# Editing a helical minibinder against an IraD/Gp25-like protein

The target was an IraD/Gp25-like domain-containing protein from Neisseriales, possibly one domain of it: MTELIPDTLYWQPALAADGVASGLADIHQTIRVILKTRKGAVPHRPEFGSLLHRYLDWPQNRISPYLVREARAAILHPVEGEPRAEVVDIEVELLPGEVRLRIGWRVKGGGNLEQTQVEWTR

The starting design was a 71-residue minibinder: SEEEIEKVEKLIMELSKFADAFYELAGEVLRRVRESGDEEKYERVKRRVERIVGILEAIYERLVDIVEELQ

The two are predicted to dock like this:
């Protein structure tokens, strides 16, 4: 959360009284930011983000494994990823003009399964 | 040919398995070094990890380039 994403950096300076719920929301948001940010877009942090945009125009019969691999690599990146989350699965849904990823994850050390959904127009 | 694409994709899969293992190991190493409190060591290890990750990603991207050309 130290990258240059100004719209959400100061949106919640006083987190909700339920710190667990606020912590989960932060992880959801971080995963969304990682997947939606193009690698190279953040000055001085070229490894932050993903290259999912590369595959959006690929043939639909070939695209899903590449999307899964790229999303997984971006989230699990040992420096720029989201270290609080253990990725359980990644589901791809290909719709007319849209790509959806559903990231199943849980907080490391135990917790309920969480799901983060991210979409791209193509 | 489709056979050639499948051969490249098999290499991509093997590289991805190696990368997954390295990412997990690197993440644990960085966490433990940070917990030690030695900030200078953390930065040195982080730079080494970043370099290795960059090499793996470059190899992956070059393999994907080949798949694109063969499609």

The binder laid two helices across a mixed surface. The target offered basic side chains (K39, R54, R62, R69, R72), aromatic ones (Y55, W58, Y66) and a largely nonpolar stretch at A73 and L76–V79, where a helix runs into a loop.

All structures and changes in binding described here were computed, and none was measured. Each round made one edit to the incumbent, the best design so far.

## Round 1: Y23T

Binder Y23, in helix 1, lay against target A73, L76, H77 and P78. With threonine there, predicted affinity decreased sharply. T23 kept L76 and P78 but lost A73 and H77, suggesting that a short, branched side chain could not cover the surface spanned by the ring.

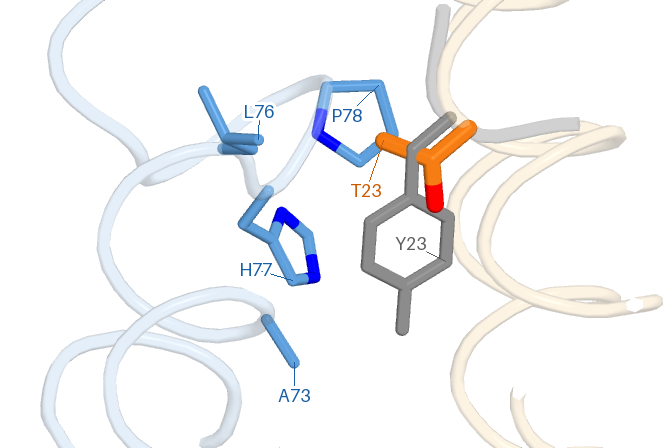
Y23T beside target A73, L76, H77 and P78, with the old side chain gray, the new one orange and target residues blue. These views use one predicted model apiece and draw its polar contacts as dashes; the text follows the consensus of the predictions, so the two can differ.

## Round 2: E9K

In helix 1, binder E9 formed a salt bridge with target R62 and both touched and hydrogen-bonded to target Y66. The lysine variant came out far behind in the prediction and could not be placed reliably on the target. Losing the carboxylate probably removed an anchor, and a positive charge near R62 may have added repulsion.

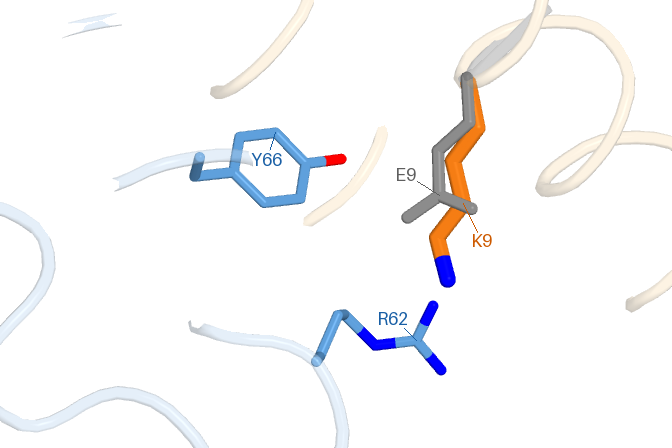
E9K laid onto the earlier design's pose, with target R62 and Y66.

## Round 3: V53L

Binder V53, in helix 2, rested on target H77 and P78. Leucine was computed to be unfavorable. It kept both partners, but binder Y23 lost H77, and binder L30 and V49 lost P78. The longer side chain may have held its neighbors away from the loop.

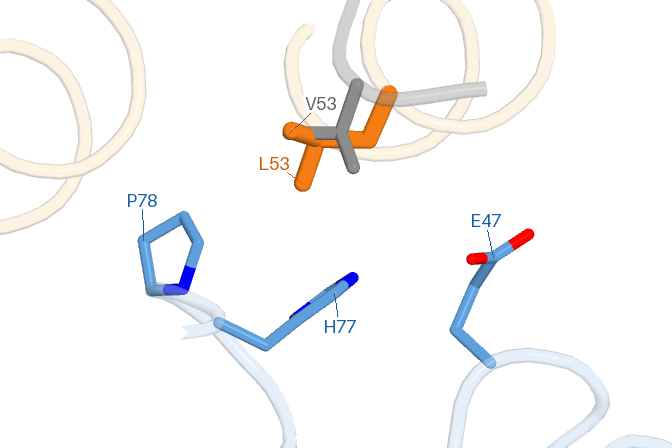
V53L with target E47, H77 and P78.

## Round 4: E9M

Methionine replaced binder E9, the partner of target R62 and Y66. The predicted effect was strongly negative, and the binder's position became uncertain. Methionine has similar reach but no charge, so length and nonpolar contact apparently could not substitute for the carboxylate.

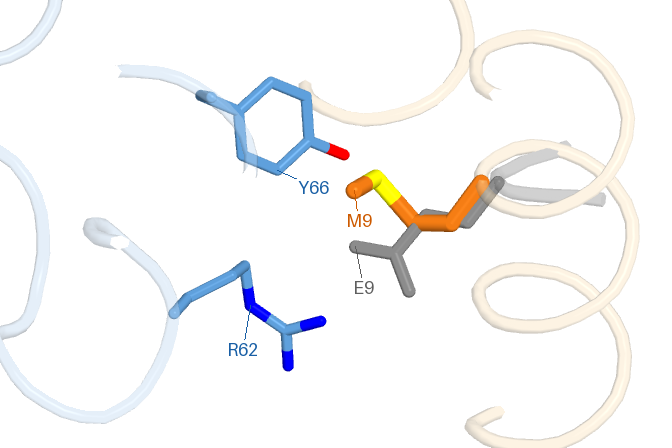
E9M superimposed on the earlier design's pose, with target R62 and Y66.

## Round 5: E50S

Binder E50, in helix 2, touched target V79 and sat near the like charge of target E80. Serine left predicted affinity essentially unchanged, and the incumbent stayed. S50 only grazed target E47 and V79. Relief of repulsion may have offset the weaker contact, or neither mattered much.

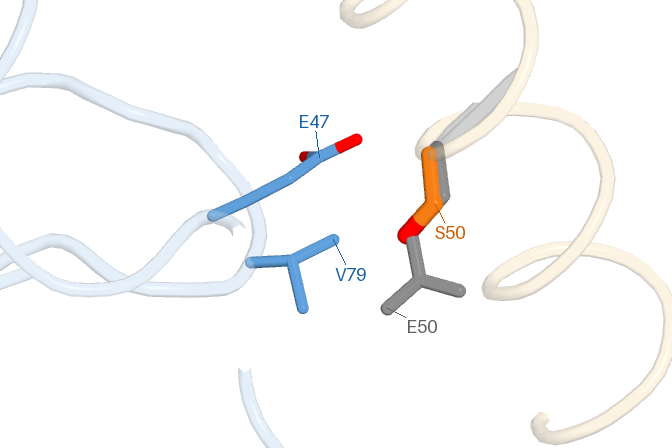
E50S with target E47 and V79.

## Round 6: A26Q

The methyl group of binder A26, in helix 1, met target P78. Glutamine was expected to reduce affinity. Q26 merely brushed target L76 and P78, binder Y23 lost H77 and P78, and binder S16 lost its hydrogen bond to target R69, although binder I12 gained target Y66. A polar amide may have been a poor match for this nonpolar patch.

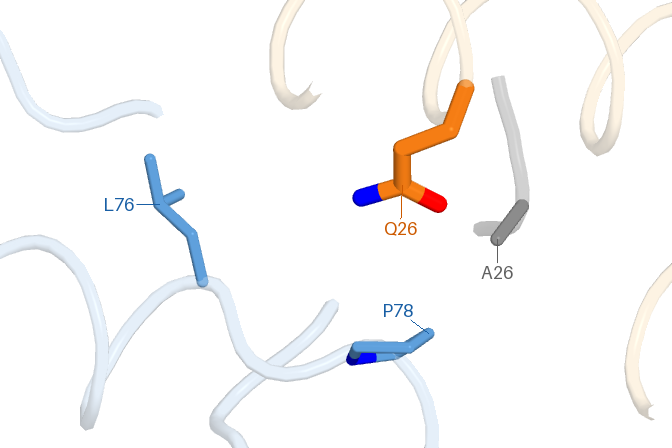
A26Q with target L76 and P78.

## Round 7: L30Y

Binder L30, farther along helix 1, also contacted target P78. Tyrosine was computed to be highly unfavorable. The ring still reached P78, but binder K46 lost target V79. Its bulk may have disturbed the fit around the loop, though the contacts hardly explained so large an effect.

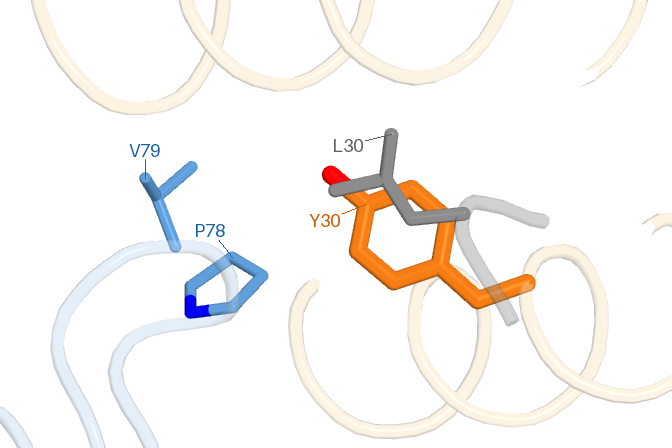
L30Y with target P78 and V79.

## Round 8: E68I

Near the end of helix 2, binder E68 made a salt bridge with target R54 and lay against target W58, to which it also hydrogen-bonded. Predicted affinity decreased with isoleucine. I68 kept only the nonpolar contact with W58, and binder Q71 lost its hydrogen bond to target R62. The acid's polar interactions were probably worth more than added hydrophobicity.

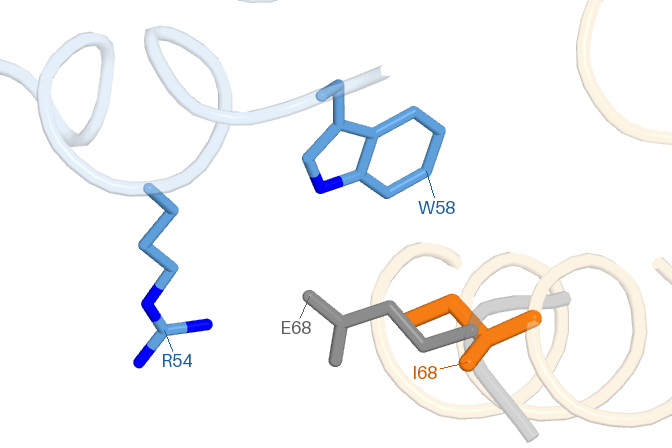
E68I with target R54 and W58.

## Round 9: E9N

Binder E9, which linked target R62 and Y66, became asparagine. This design came out well behind in the prediction. The binder adopted a different pose, with N9 hydrogen-bonding to target S64 and touching S64 and V68. As with lysine and methionine, the original arrangement seemed to depend on the missing carboxylate.

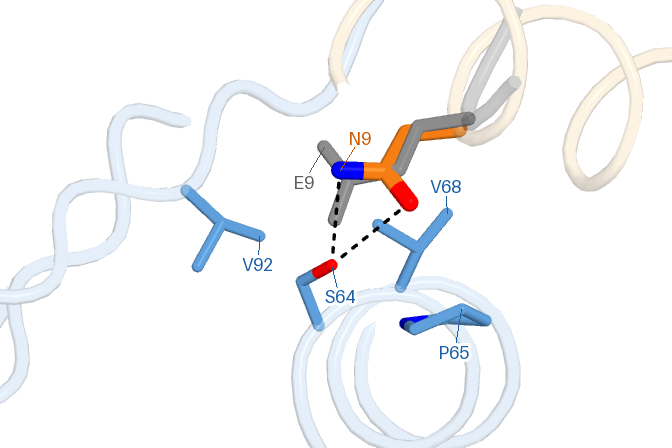
E9N with target S64, P65, V68 and V92, the old binder laid onto the new pose.

## Round 10: L30A

Binder L30, against target P78, was shortened to alanine. The predicted effect was negative. A30 had no consistent contact with the target, and binder K46 again lost target V79. With both a larger and a smaller residue faring worse, leucine appeared well sized for this spot.

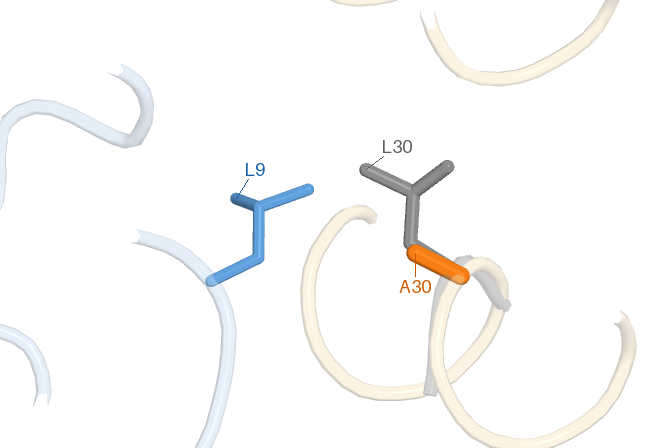
L30A with target L9, the old binder laid onto the new pose.

## Round 11: D20N

Binder D20, in helix 1, formed a salt bridge with target R72. Its neutral counterpart, asparagine, came out about level in the prediction and was not retained. N20 touched target R72 and L76, binder E24 gained L76, and binder Y23 lost target H77. The salt bridge was apparently dispensable, or the new contacts compensated for it.

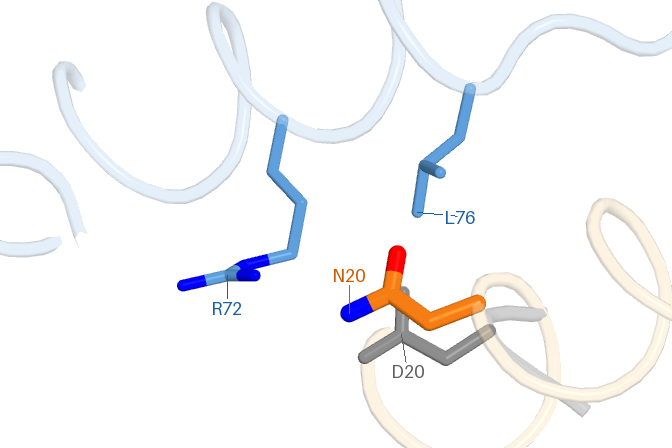
D20N with target R72 and L76.

## Round 12: E68Y

Tyrosine took the place of binder E68, which engaged target R54 and W58. The edit was expected to reduce affinity. Y68 lay against W58 without the salt bridge or hydrogen bond, while binder E61 lost target L51 and binder V64 lost R54. Like isoleucine, the ring seemed unable to make up for the acid's polar bonds.

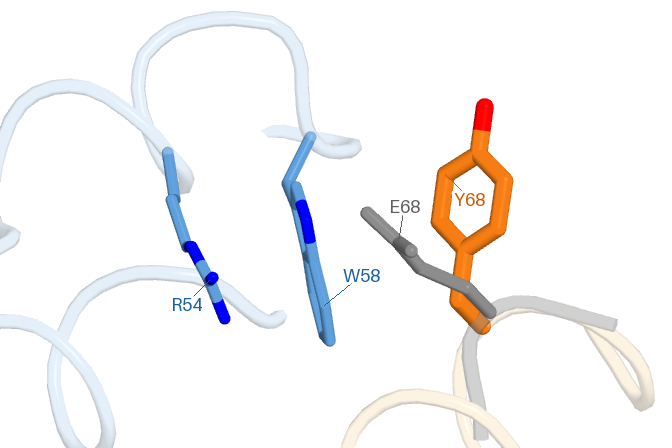
E68Y with target R54 and W58.

## Round 13: Y60K

Binder Y60, in helix 2, leaned against target R69. With lysine, predicted affinity fell steeply, and no dependable binding arrangement emerged. An aromatic ring can pair well with arginine, whereas lysine would bring another positive charge, which plausibly accounted for the loss.

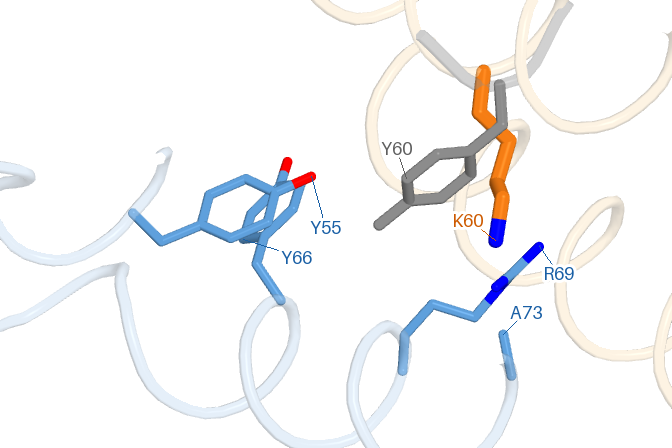
Y60K laid onto the earlier design's pose, with target Y55, Y66, R69 and A73.

## Round 14: V29A

Binder V29, in helix 1, had no consistent contact with the target. The alanine variant came out ahead in the prediction and became the incumbent. A29 did not engage the target either, and binder Y23 lost target H77, so the contacts did not explain the gain. Alanine suits helices better than valine does, and an effect within the binder was one possibility.

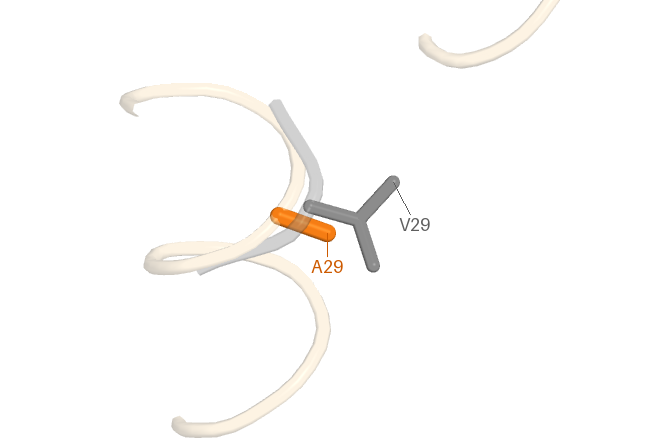
V29A, with no target residue close enough to be drawn.

## Round 15: Q71M

The binder's C-terminal residue, Q71, touched target W58 and R62 in the incumbent and hydrogen-bonded to R62. Methionine was computed to be favorable and was carried forward alongside V29A. M71 gave up the hydrogen bond but contacted target W58, P59 and R62. Its flexible, nonpolar side chain probably suited the tryptophan and proline rings better than an amide did.

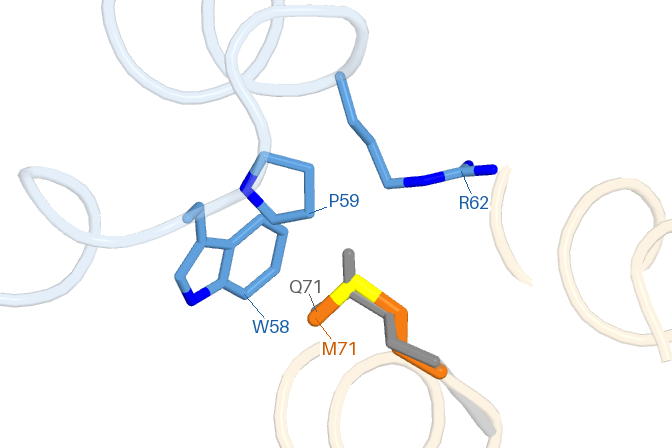
Q71M with target W58, P59 and R62.

## Round 16: I5R

Binder I5, in helix 1, made only glancing contact with target R62. Arginine was expected to reduce affinity greatly, and the variant's placement was unreliable. The new charge may have repelled R62 or competed for binder E2 and E9, both of which paired with it.

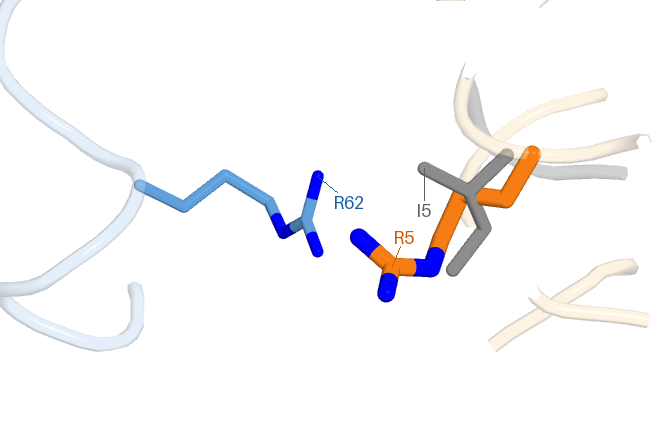
I5R laid onto the earlier design's pose, with target R62.

## Round 17: E28D

Binder E28, in helix 1, had no lasting partner on the target. The predicted effect of aspartate was neutral, so the incumbent stood. D28 also stayed clear of the target, as might be expected when an acid outside the interface is merely shortened.

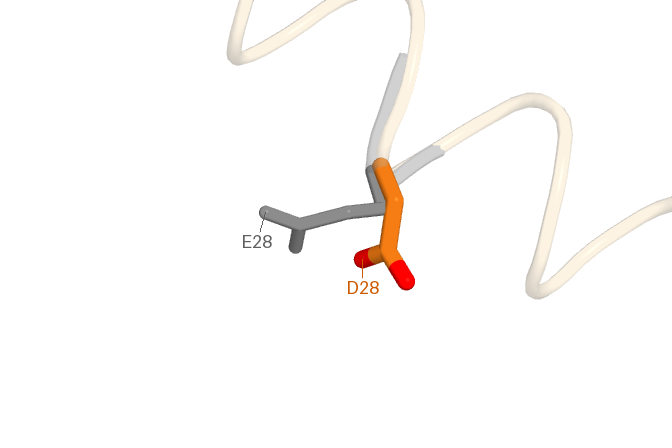
E28D, with no target residue near enough to be shown.

## Round 18: E50M

Binder E50, still touching target V79, became methionine. Predicted affinity hardly moved, and the edit was not kept. M50 reached target E47, H77 and V79, yet the wider contact brought no clear benefit. Together with the serine result, this suggested a tolerant position.

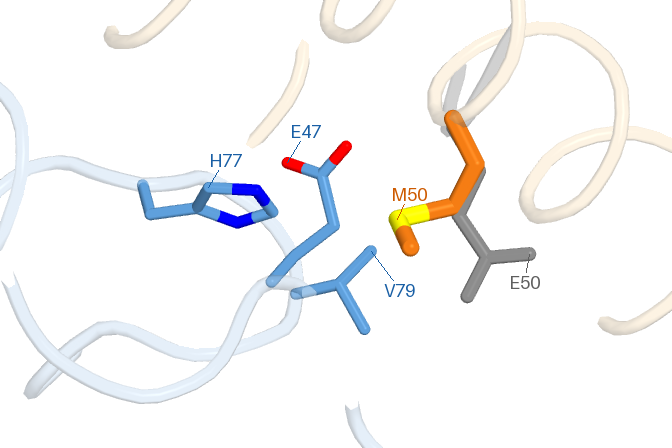
E50M with target E47, H77 and V79.

## Round 19: A26M

Methionine replaced binder A26 next to target P78. The variant came out roughly even in the prediction, leaving the incumbent in place. M26 kept P78, while binder I12 gained target Y66 and binder D20 gained contact with target R72. Glutamine's earlier penalty therefore seemed more a matter of polarity than size, although the two edits were made on different incumbents.

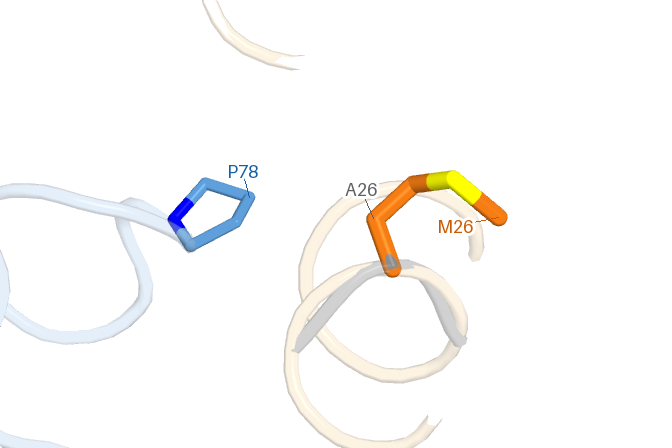
A26M with target P78.

## The resulting design

The best design carried V29A and Q71M: SEEEIEKVEKLIMELSKFADAFYELAGEALRRVRESGDEEKYERVKRRVERIVGILEAIYERLVDIVEELM

It came out ahead of the start in the prediction, with a confidently modelled interface. Most original contacts remained, but binder S16 and D20 were no longer steady partners of the target, and binder E57 paired with target R69 instead of K39.

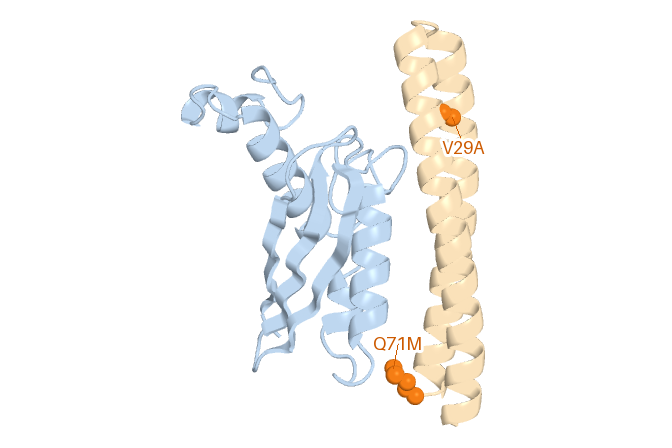
The whole final complex, with the target pale blue, the binder pale orange and side chains that differ from the start as orange spheres.

## What this target wants from a binder

The predictions favored glutamate at binder position 9, facing target R62 and Y66, and at position 68, facing target R54 and W58. They also favored tyrosine over lysine at position 60, against target R69, and methionine over glutamine at position 71, beside target W58 and P59. Binder E2, V64, D65 and V67 contacted the same region but were never varied.

Around target P78, the predictions favored a closely fitted, largely nonpolar surface on the binder: tyrosine at 23, alanine or methionine at 26, leucine at 30 and valine at 53. Binder positions 20, 28 and 50 tolerated the edits tried, and alanine was preferred to valine at 29 without contacting the target.

The changes to avoid, by these predictions, were removing the acid at binder position 9 or 68, placing positive charge near target R62 or R69, putting a polar amide at binder position 26, and resizing the binder side chains at 23, 30 or 53.